The target was a DUF3168 domain-containing protein.

Target sequence: MNIDTIPAALLTVGVPVSHYTASKQPDKYIVWAEDGQADSLWSDGRMQEQVVQGTIDYFTKTENDPKVAVIPNALIDADISFRLNSVQFEDETKYIHYEWIFEVV

Starting minibinder sequence: SNYLDKESDEEFAQKIITAILAWVKNGDNAGMIDIMQNGKPDRIARMVKRAIELVEDSDARRLLTLIYKALEQQ

Co-folded model of the target and the binder:
């Protein structure tokens, strides 16, 4: 299990990447965060594996943004488990907001 | 800015080492983000590889290796 794989993969997408919070909000950017231990795999009263869960949030002002496919491909290439959690249009800021949930063991 | 394009290869590799050590030691990845945003991708990959050869800290070497591997997959 290596949480550092997340920012290493995201750094290659070619947009600004911030951990926890972004101090600037350019037209495209990623924010990621771990959420603590997601689940533990147990057998015979012992913890077998510790799974760390977190979120990857991509904000873009571009409709049909090609980076939307680049992000999950970077995760796939790094062998990171993920799922698309939500896609929302944020009316006040005009960002399209994609969120993936990742898990690393 | 493109200031990273004007530096020698050794100066750039050292900036990568400084940035990765801030990340490993203090959890501060702002320097690595700046390098990734402002440098040319092919030069970044070469200089990360050079930084792996030069860096003494094993945790920094491990993280740079993960970054290099991710860059190769592009």
């Amino acid at each position: 299990m290596n949480i550092d794989t997340i920012p290493a993969a995201l750094l290659t997408v070619g947009v600004p990447v911030s951990h926890y919070t972004a101090s600037k909000q350019p037209d495209k950017y990623i924010v990621w965060a771990e959420d603590g231990q997601a689940d533990s795999l147990w057998s015979d009263g012992r913890m077998q594996e510790q799974v760390v869960q977190g979120t990857i949030d991509y904000f873009t002002k571009t409709e049909n943004d090609p980076k939307v496919a680049v992000i999950p491909n970077a995760l796939i290439d790094a062998d990171i488990s993920f799922r698309l959690n939500s896609v929302q249009f944020e009316d006040e800021t005009k960002y399209i907001h994609y969120e993936w949930i990742f898990e690393v063991v | 800015s493109n200031y990273l394009d004007k530096e020698s290869d050794e100066e750039f590799a050292q900036k990568i080492i400084t940035a990765i050590l801030a990340w490993v030691k203090n959890g501060d990845n702002a320097g690595m983000i700046d390098i990734m945003q402002n440098g040319k991708p092919d030069r970044i990959a070469r200089m990360v590889k050079r930084a792996i050869e030069l860096v003494e800290d094993s945790d920094a070497r491990r993280l740079l290796t993960l970054i290099y591997k991710a860059l190769e997959q592009q």

All structures and effects on binding described here came from computed models of the complex, not from measurements.

## Round 1: Asn29Thr

Asn29, in helix 2 of the binder, had no consistent target contact when it was changed to threonine. The mutation was predicted to be neutral, and the starting design remained the baseline. Thr29 only grazed target Val17, probably too lightly to matter.

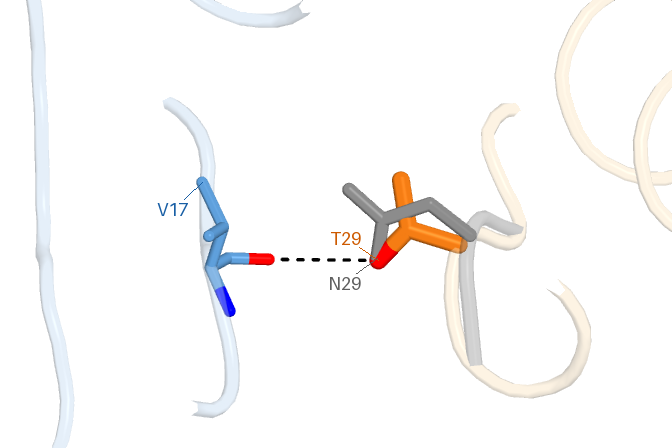
Asn29Thr near target Val17, with the old binder overlaid on the new pose, the old side chain gray, the new one orange and the target blue. These views use one predicted model apiece and draw its polar contacts as dashes; the text follows the consensus of the predictions, so the two can differ.

## Round 2: Gln73Arg

In binder helix 4, arginine replaced Gln73, which lay against target Asp77. Predicted affinity increased, and the mutation was kept. Arg73 retained that packing, hydrogen-bonded to the Asp77 backbone and formed a salt bridge with target Asp79. Arginine plausibly fitted this acidic patch better, although the gain need not have come from its charge.

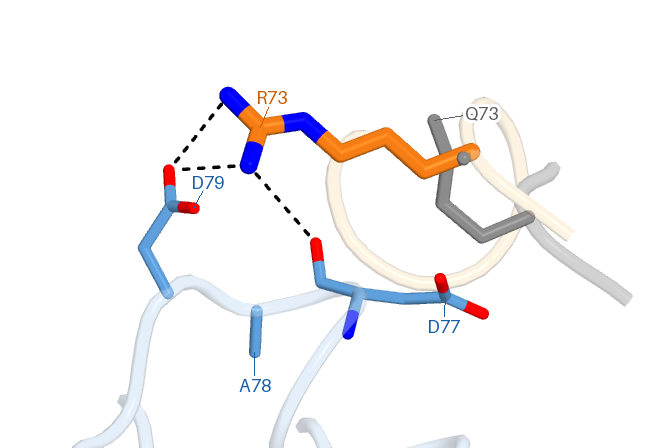
Gln73Arg with target Asp77, Ala78 and Asp79.

## Round 3: Arg62Lys

Binder Arg62, a helix 4 residue salt-bridged to target Asp4, became lysine. The variant was a poorer predicted binder and was set aside. Lys62 found no stable partner despite its positive charge, suggesting that the pairing depended on arginine's longer reach or broad guanidinium group.

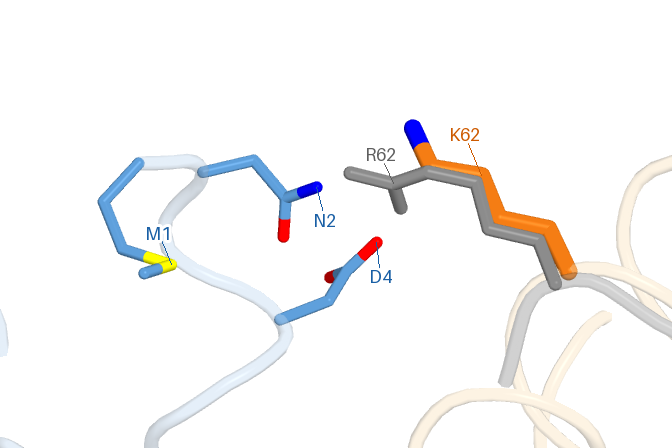
Arg62Lys with target Met1, Asn2 and Asp4.

## Round 4: Trp23Tyr and Ala70Ile

Two binder residues changed together. Trp23 in helix 1, resting on target Pro7 and Leu11, became tyrosine, while Ala70 in helix 4, just reaching target Ala8, Ala9, Thr12 and Asp77, became isoleucine. The pair was expected to enhance affinity, and both entered the baseline.

Tyr23 stayed against Leu11, and Ile70 settled among target Ala8, Ala9, Asp77 and Ala78. Binder Leu63 and Leu66 also gained contact with Ala8, although Gln74 lost its hydrogen bond to target Thr12. Isoleucine may have filled space over the small alanines, but the contributions of the two mutations could not be separated.

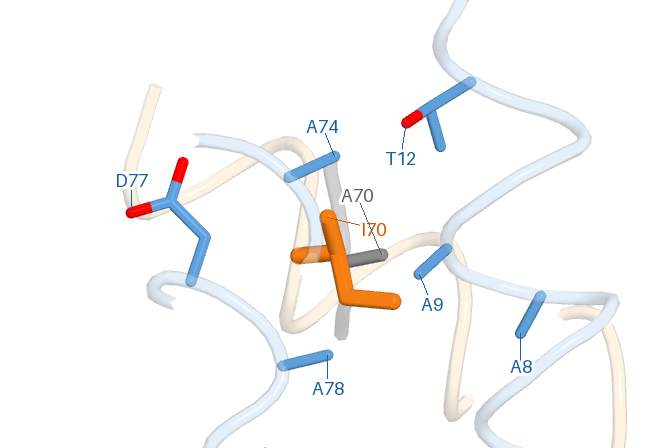
Ala70Ile among target Ala8, Ala9, Asp77 and Ala78.

## Round 5: Asn29Trp

Binder Asn29, which now touched target Leu11 and hydrogen-bonded to the backbone of target Val17, was exchanged for tryptophan. This was predicted to be deleterious and was not retained. Trp29 lay on target Pro7 and Leu11 without the backbone bond, and binder Tyr23 traded its Leu11 contact for a hydrogen bond to target Asp4. The bulky indole may have crowded its neighbor while giving up a useful polar contact.

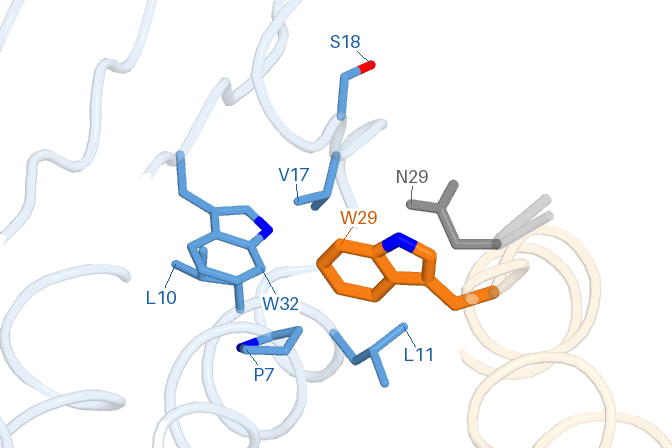
Asn29Trp with target residues including Pro7, Leu11 and Val17.

## Round 6: Arg73Lys

Lysine replaced binder Arg73, which engaged target Asp77 and Asp79. Predicted affinity was essentially unchanged, so arginine stayed. Lys73 reproduced the packing, the backbone hydrogen bond and the salt bridge. Unlike position 62, this site apparently accommodated either basic side chain.

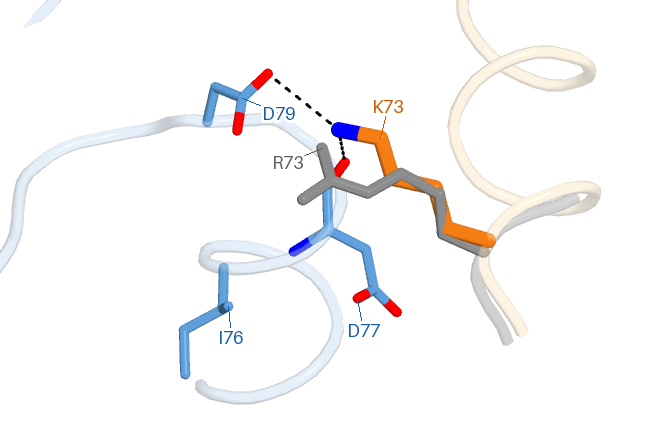
Arg73Lys with target Ile76, Asp77 and Asp79.

## Round 7: Ile33Val

Ile33 in binder helix 2 contacted target Leu11 and the loop residues Gly14, Val15 and Pro16. Shortening it to valine was predicted to be beneficial, and the variant became the baseline. Val33 touched only Val15 and Pro16, while binder Asn29 gained contact with Pro16. The smaller side chain may have let the helix sit more comfortably against the loop.

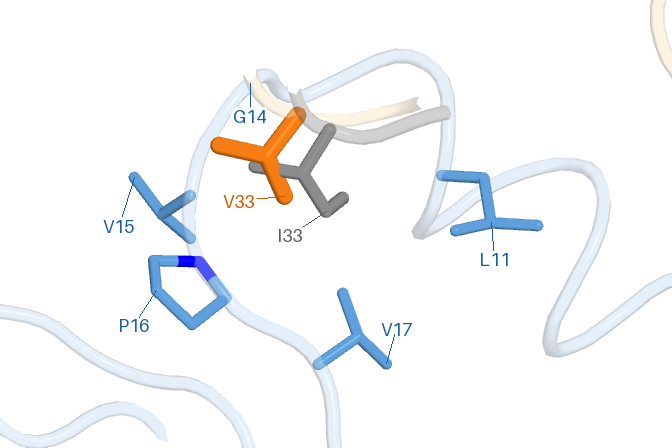
Ile33Val beside target Leu11 and Gly14 through Val17.

## Round 8: Ile67Leu

Binder Ile67, packed from helix 4 against target Ala8 and Leu11, was changed to its isomer leucine. The variant was neither a better nor a poorer predicted binder, and Ile67 was kept. Leu67 merely brushed target Ala8, Leu11 and Thr12. New contacts from helix 2, including a hydrogen bond from Asn29 to the backbone of target Val15, may have offset the looser fit.

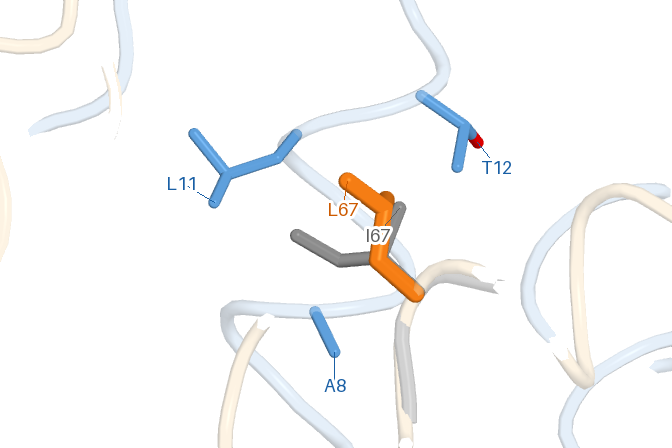
Ile67Leu with target Ala8, Leu11 and Thr12.

## Round 9: Leu66Lys

Leu66 in binder helix 4 lay across target Asp4 and Ala8. Substituting lysine had little effect on predicted affinity, and the baseline stood. Lys66 covered the same residues, presumably with the hydrocarbon part of its side chain, and formed no salt bridge with Asp4.

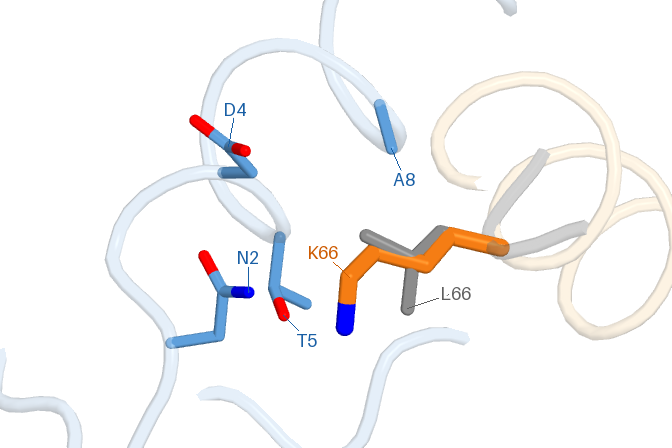
Leu66Lys with target Asn2, Asp4, Thr5 and Ala8.

## Round 10: Tyr23Arg and Val33Arg

Arginine replaced both binder Tyr23, then against target Pro7 and Leu11, and binder Val33, against target Val15 and Pro16. Predicted affinity decreased sharply, and the pair was discarded. Arg23 scarcely reached Pro7, whereas Arg33 lay along target Gly14, Val15 and Pro16. Lost packing at position 23 and the cost of placing charge against nonpolar surface were both plausible causes, and neither mutation could be blamed alone.

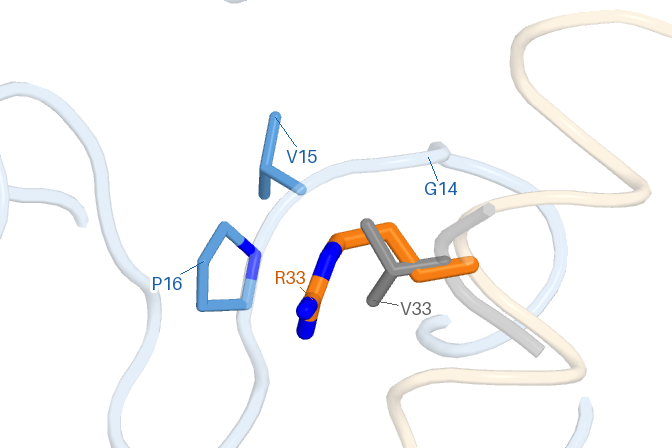
Val33Arg beside target Gly14, Val15 and Pro16.

## Round 11: Ile70Lys and Arg73Ala

Binder Ile70, seated among target Ala8, Ala9, Asp77 and Ala78, became lysine, and binder Arg73, the partner of Asp77 and Asp79, became alanine. Together the mutations were predicted to be neutral, and neither was adopted.

Lys70 hydrogen-bonded to target Thr12 and packed against it and target Ala74, Asp77 and Ala78. Ala73 still touched Asp77 but lacked arginine's polar interactions. A gain at one position may have balanced a loss at the other, or both changes may have been harmless.

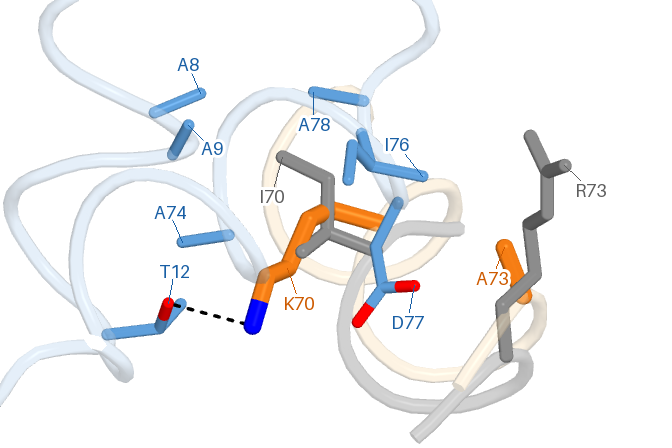
Ile70Lys and Arg73Ala with target residues including Thr12, Ala74, Asp77 and Ala78.

## Round 12: Gln74Ala

The binder's C-terminal Gln74, in only glancing contact with target Thr12, Ala74 and Asp77, was trimmed to alanine. Predicted affinity held about level, and glutamine remained. The new alanine just skimmed Asp77, consistent with a chain end that contributed little.

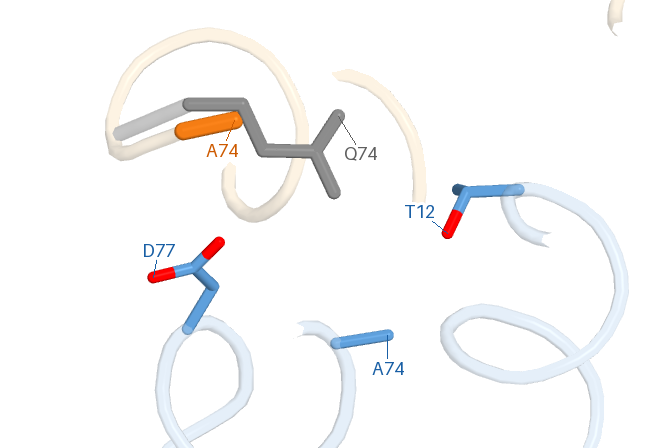
Binder Gln74Ala with target Thr12, Ala74 and Asp77.

## Round 13: Arg73Lys

Binder Arg73, still paired with target Asp77 and Asp79, was again changed to lysine, this time in a baseline carrying Val33. The mutation was again predicted to be neutral and was not kept. Lys73 preserved all of arginine's interactions, which probably explained the equivalence.

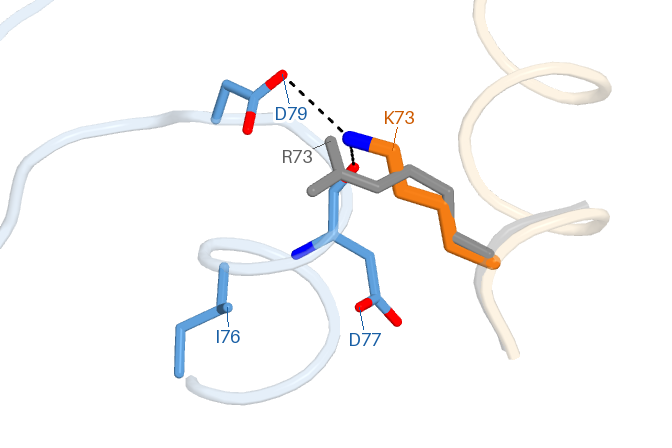
Arg73Lys beside target Ile76, Asp77 and Asp79.

## Round 14: Leu66His

Histidine took the place of binder Leu66 over target Asp4 and Ala8. The result was a comparable predicted binder, so leucine stayed. His66 kept both contacts and added target Thr5. Taken with the lysine variant, this suggested a position where quite different side chains could supply adequate packing.

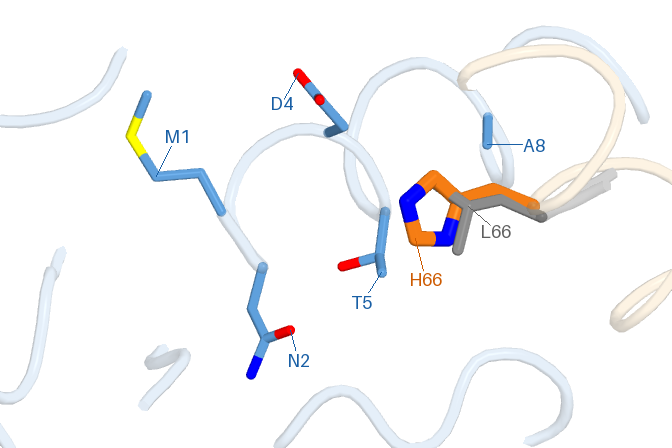
Leu66His with target residues including Asp4, Thr5 and Ala8.

## Round 15: Arg73His

Binder Arg73, spanning target Asp77 and Asp79, was mutated to histidine. The change was expected to reduce affinity and was dropped. His73 kept the packing and backbone hydrogen bond at Asp77 but made no salt bridge with Asp79. That loss was not necessarily the cause, since the rigid imidazole ring may itself have fitted poorly.

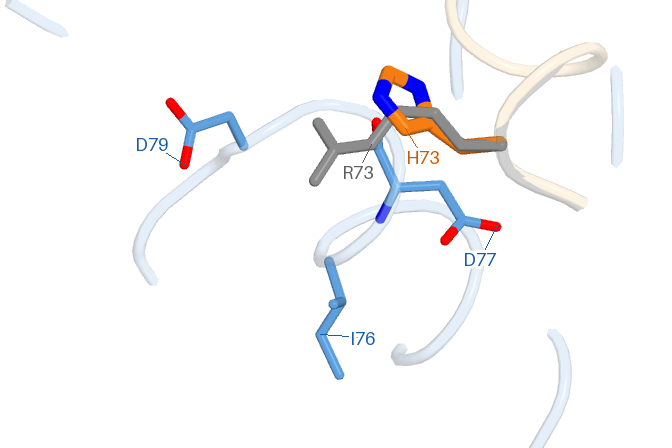
Arg73His with target Ile76, Asp77 and Asp79.

## Round 16: Asn29Ser

Serine replaced binder Asn29, which at this stage touched target Pro16 and hydrogen-bonded to the backbone of target Val17. The variant was a better predicted binder and became the baseline. Ser29 kept the bond and packed against Val17, while binder Val33 gained contact with target Gly14.

A compact hydroxyl side chain probably allowed a snugger approach to the backbone. Threonine had brought no such benefit, perhaps because of its extra methyl group or because it was tested in a different baseline.

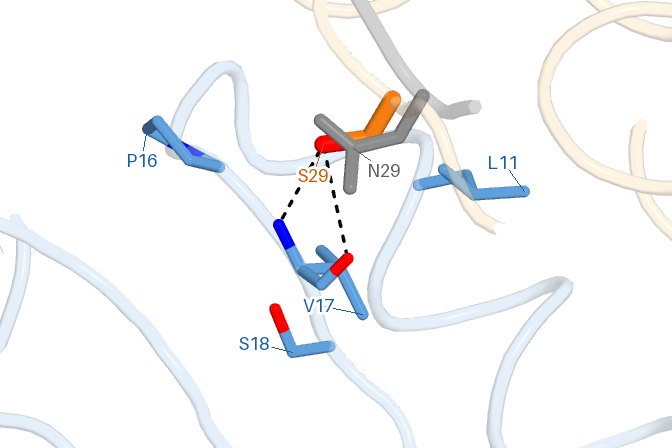
Asn29Ser with target Leu11, Pro16, Val17 and Ser18.

## Round 17: Gln37Thr

Gln37 in binder helix 2 lay against target Gly14 and hydrogen-bonded to its backbone. Replacing it with threonine was not expected to alter affinity appreciably, and the baseline was unchanged. Thr37 lost the bond and hardly reached Gly14, suggesting that this interaction was worth little, as often happens when water can supply an equivalent bond.

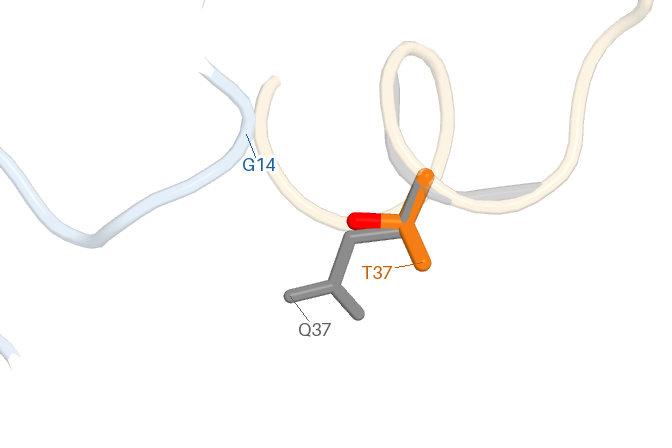
Gln37Thr beside target Gly14.

## Round 18: Arg73Leu

Leucine was substituted for binder Arg73, with its backbone bond to target Asp77 and salt bridge to target Asp79. Predicted affinity stayed about the same, and arginine was retained. Leu73 rested on Asp77 with neither polar interaction, so the salt bridge appeared dispensable. The contacts did not explain why leucine was tolerated when histidine was not.

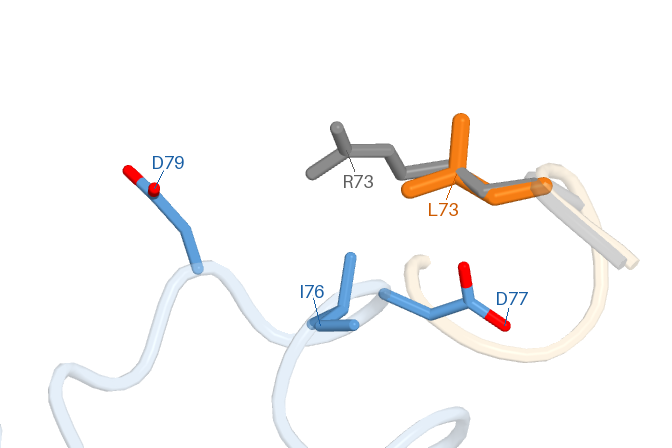
Arg73Leu with target Ile76, Asp77 and Asp79.

## The final design

The best design was the baseline set in round 16, carrying Trp23Tyr, Asn29Ser, Ile33Val, Ala70Ile and Gln73Arg. It was a far better predicted binder than the starting design, and its interface was modelled with confidence.

Final sequence: SNYLDKESDEEFAQKIITAILAYVKNGDSAGMVDIMQNGKPDRIARMVKRAIELVEDSDARRLLTLIYKILERQ

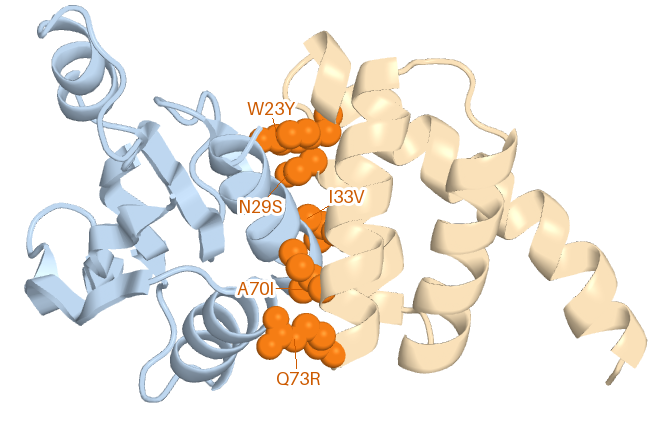
The final complex, with the target pale blue, the binder pale orange and the side chains that differ from the start shown as orange spheres.

## What the predictions favored

The predictions favored uncharged, closely fitting side chains over the target's nonpolar surface from Pro7 to Val17. Binder Tyr23, Met32 and Ile67 gathered around target Leu11, Leu63 met target Ala8, and Met36 and Leu71 covered target Thr12. Along target Gly14 to Val17, small residues did best: valine at binder position 33, and serine, bonded to the target backbone, at 29. Tryptophan at 29 and especially the pair of arginines at 23 and 33 were the substitutions to avoid.

At the acidic patches, the predictions favored arginine over lysine at binder position 62, opposite target Asp4. Position 73, beside target Asp77, accepted arginine, lysine or leucine, while glutamine and histidine fared worse. Isoleucine at 70 covered the target's alanines, although its predicted benefit was seen only together with Tyr23. Binder positions 37, 66, 67 and 74 tolerated the substitutions tried, with no clear change in predicted affinity.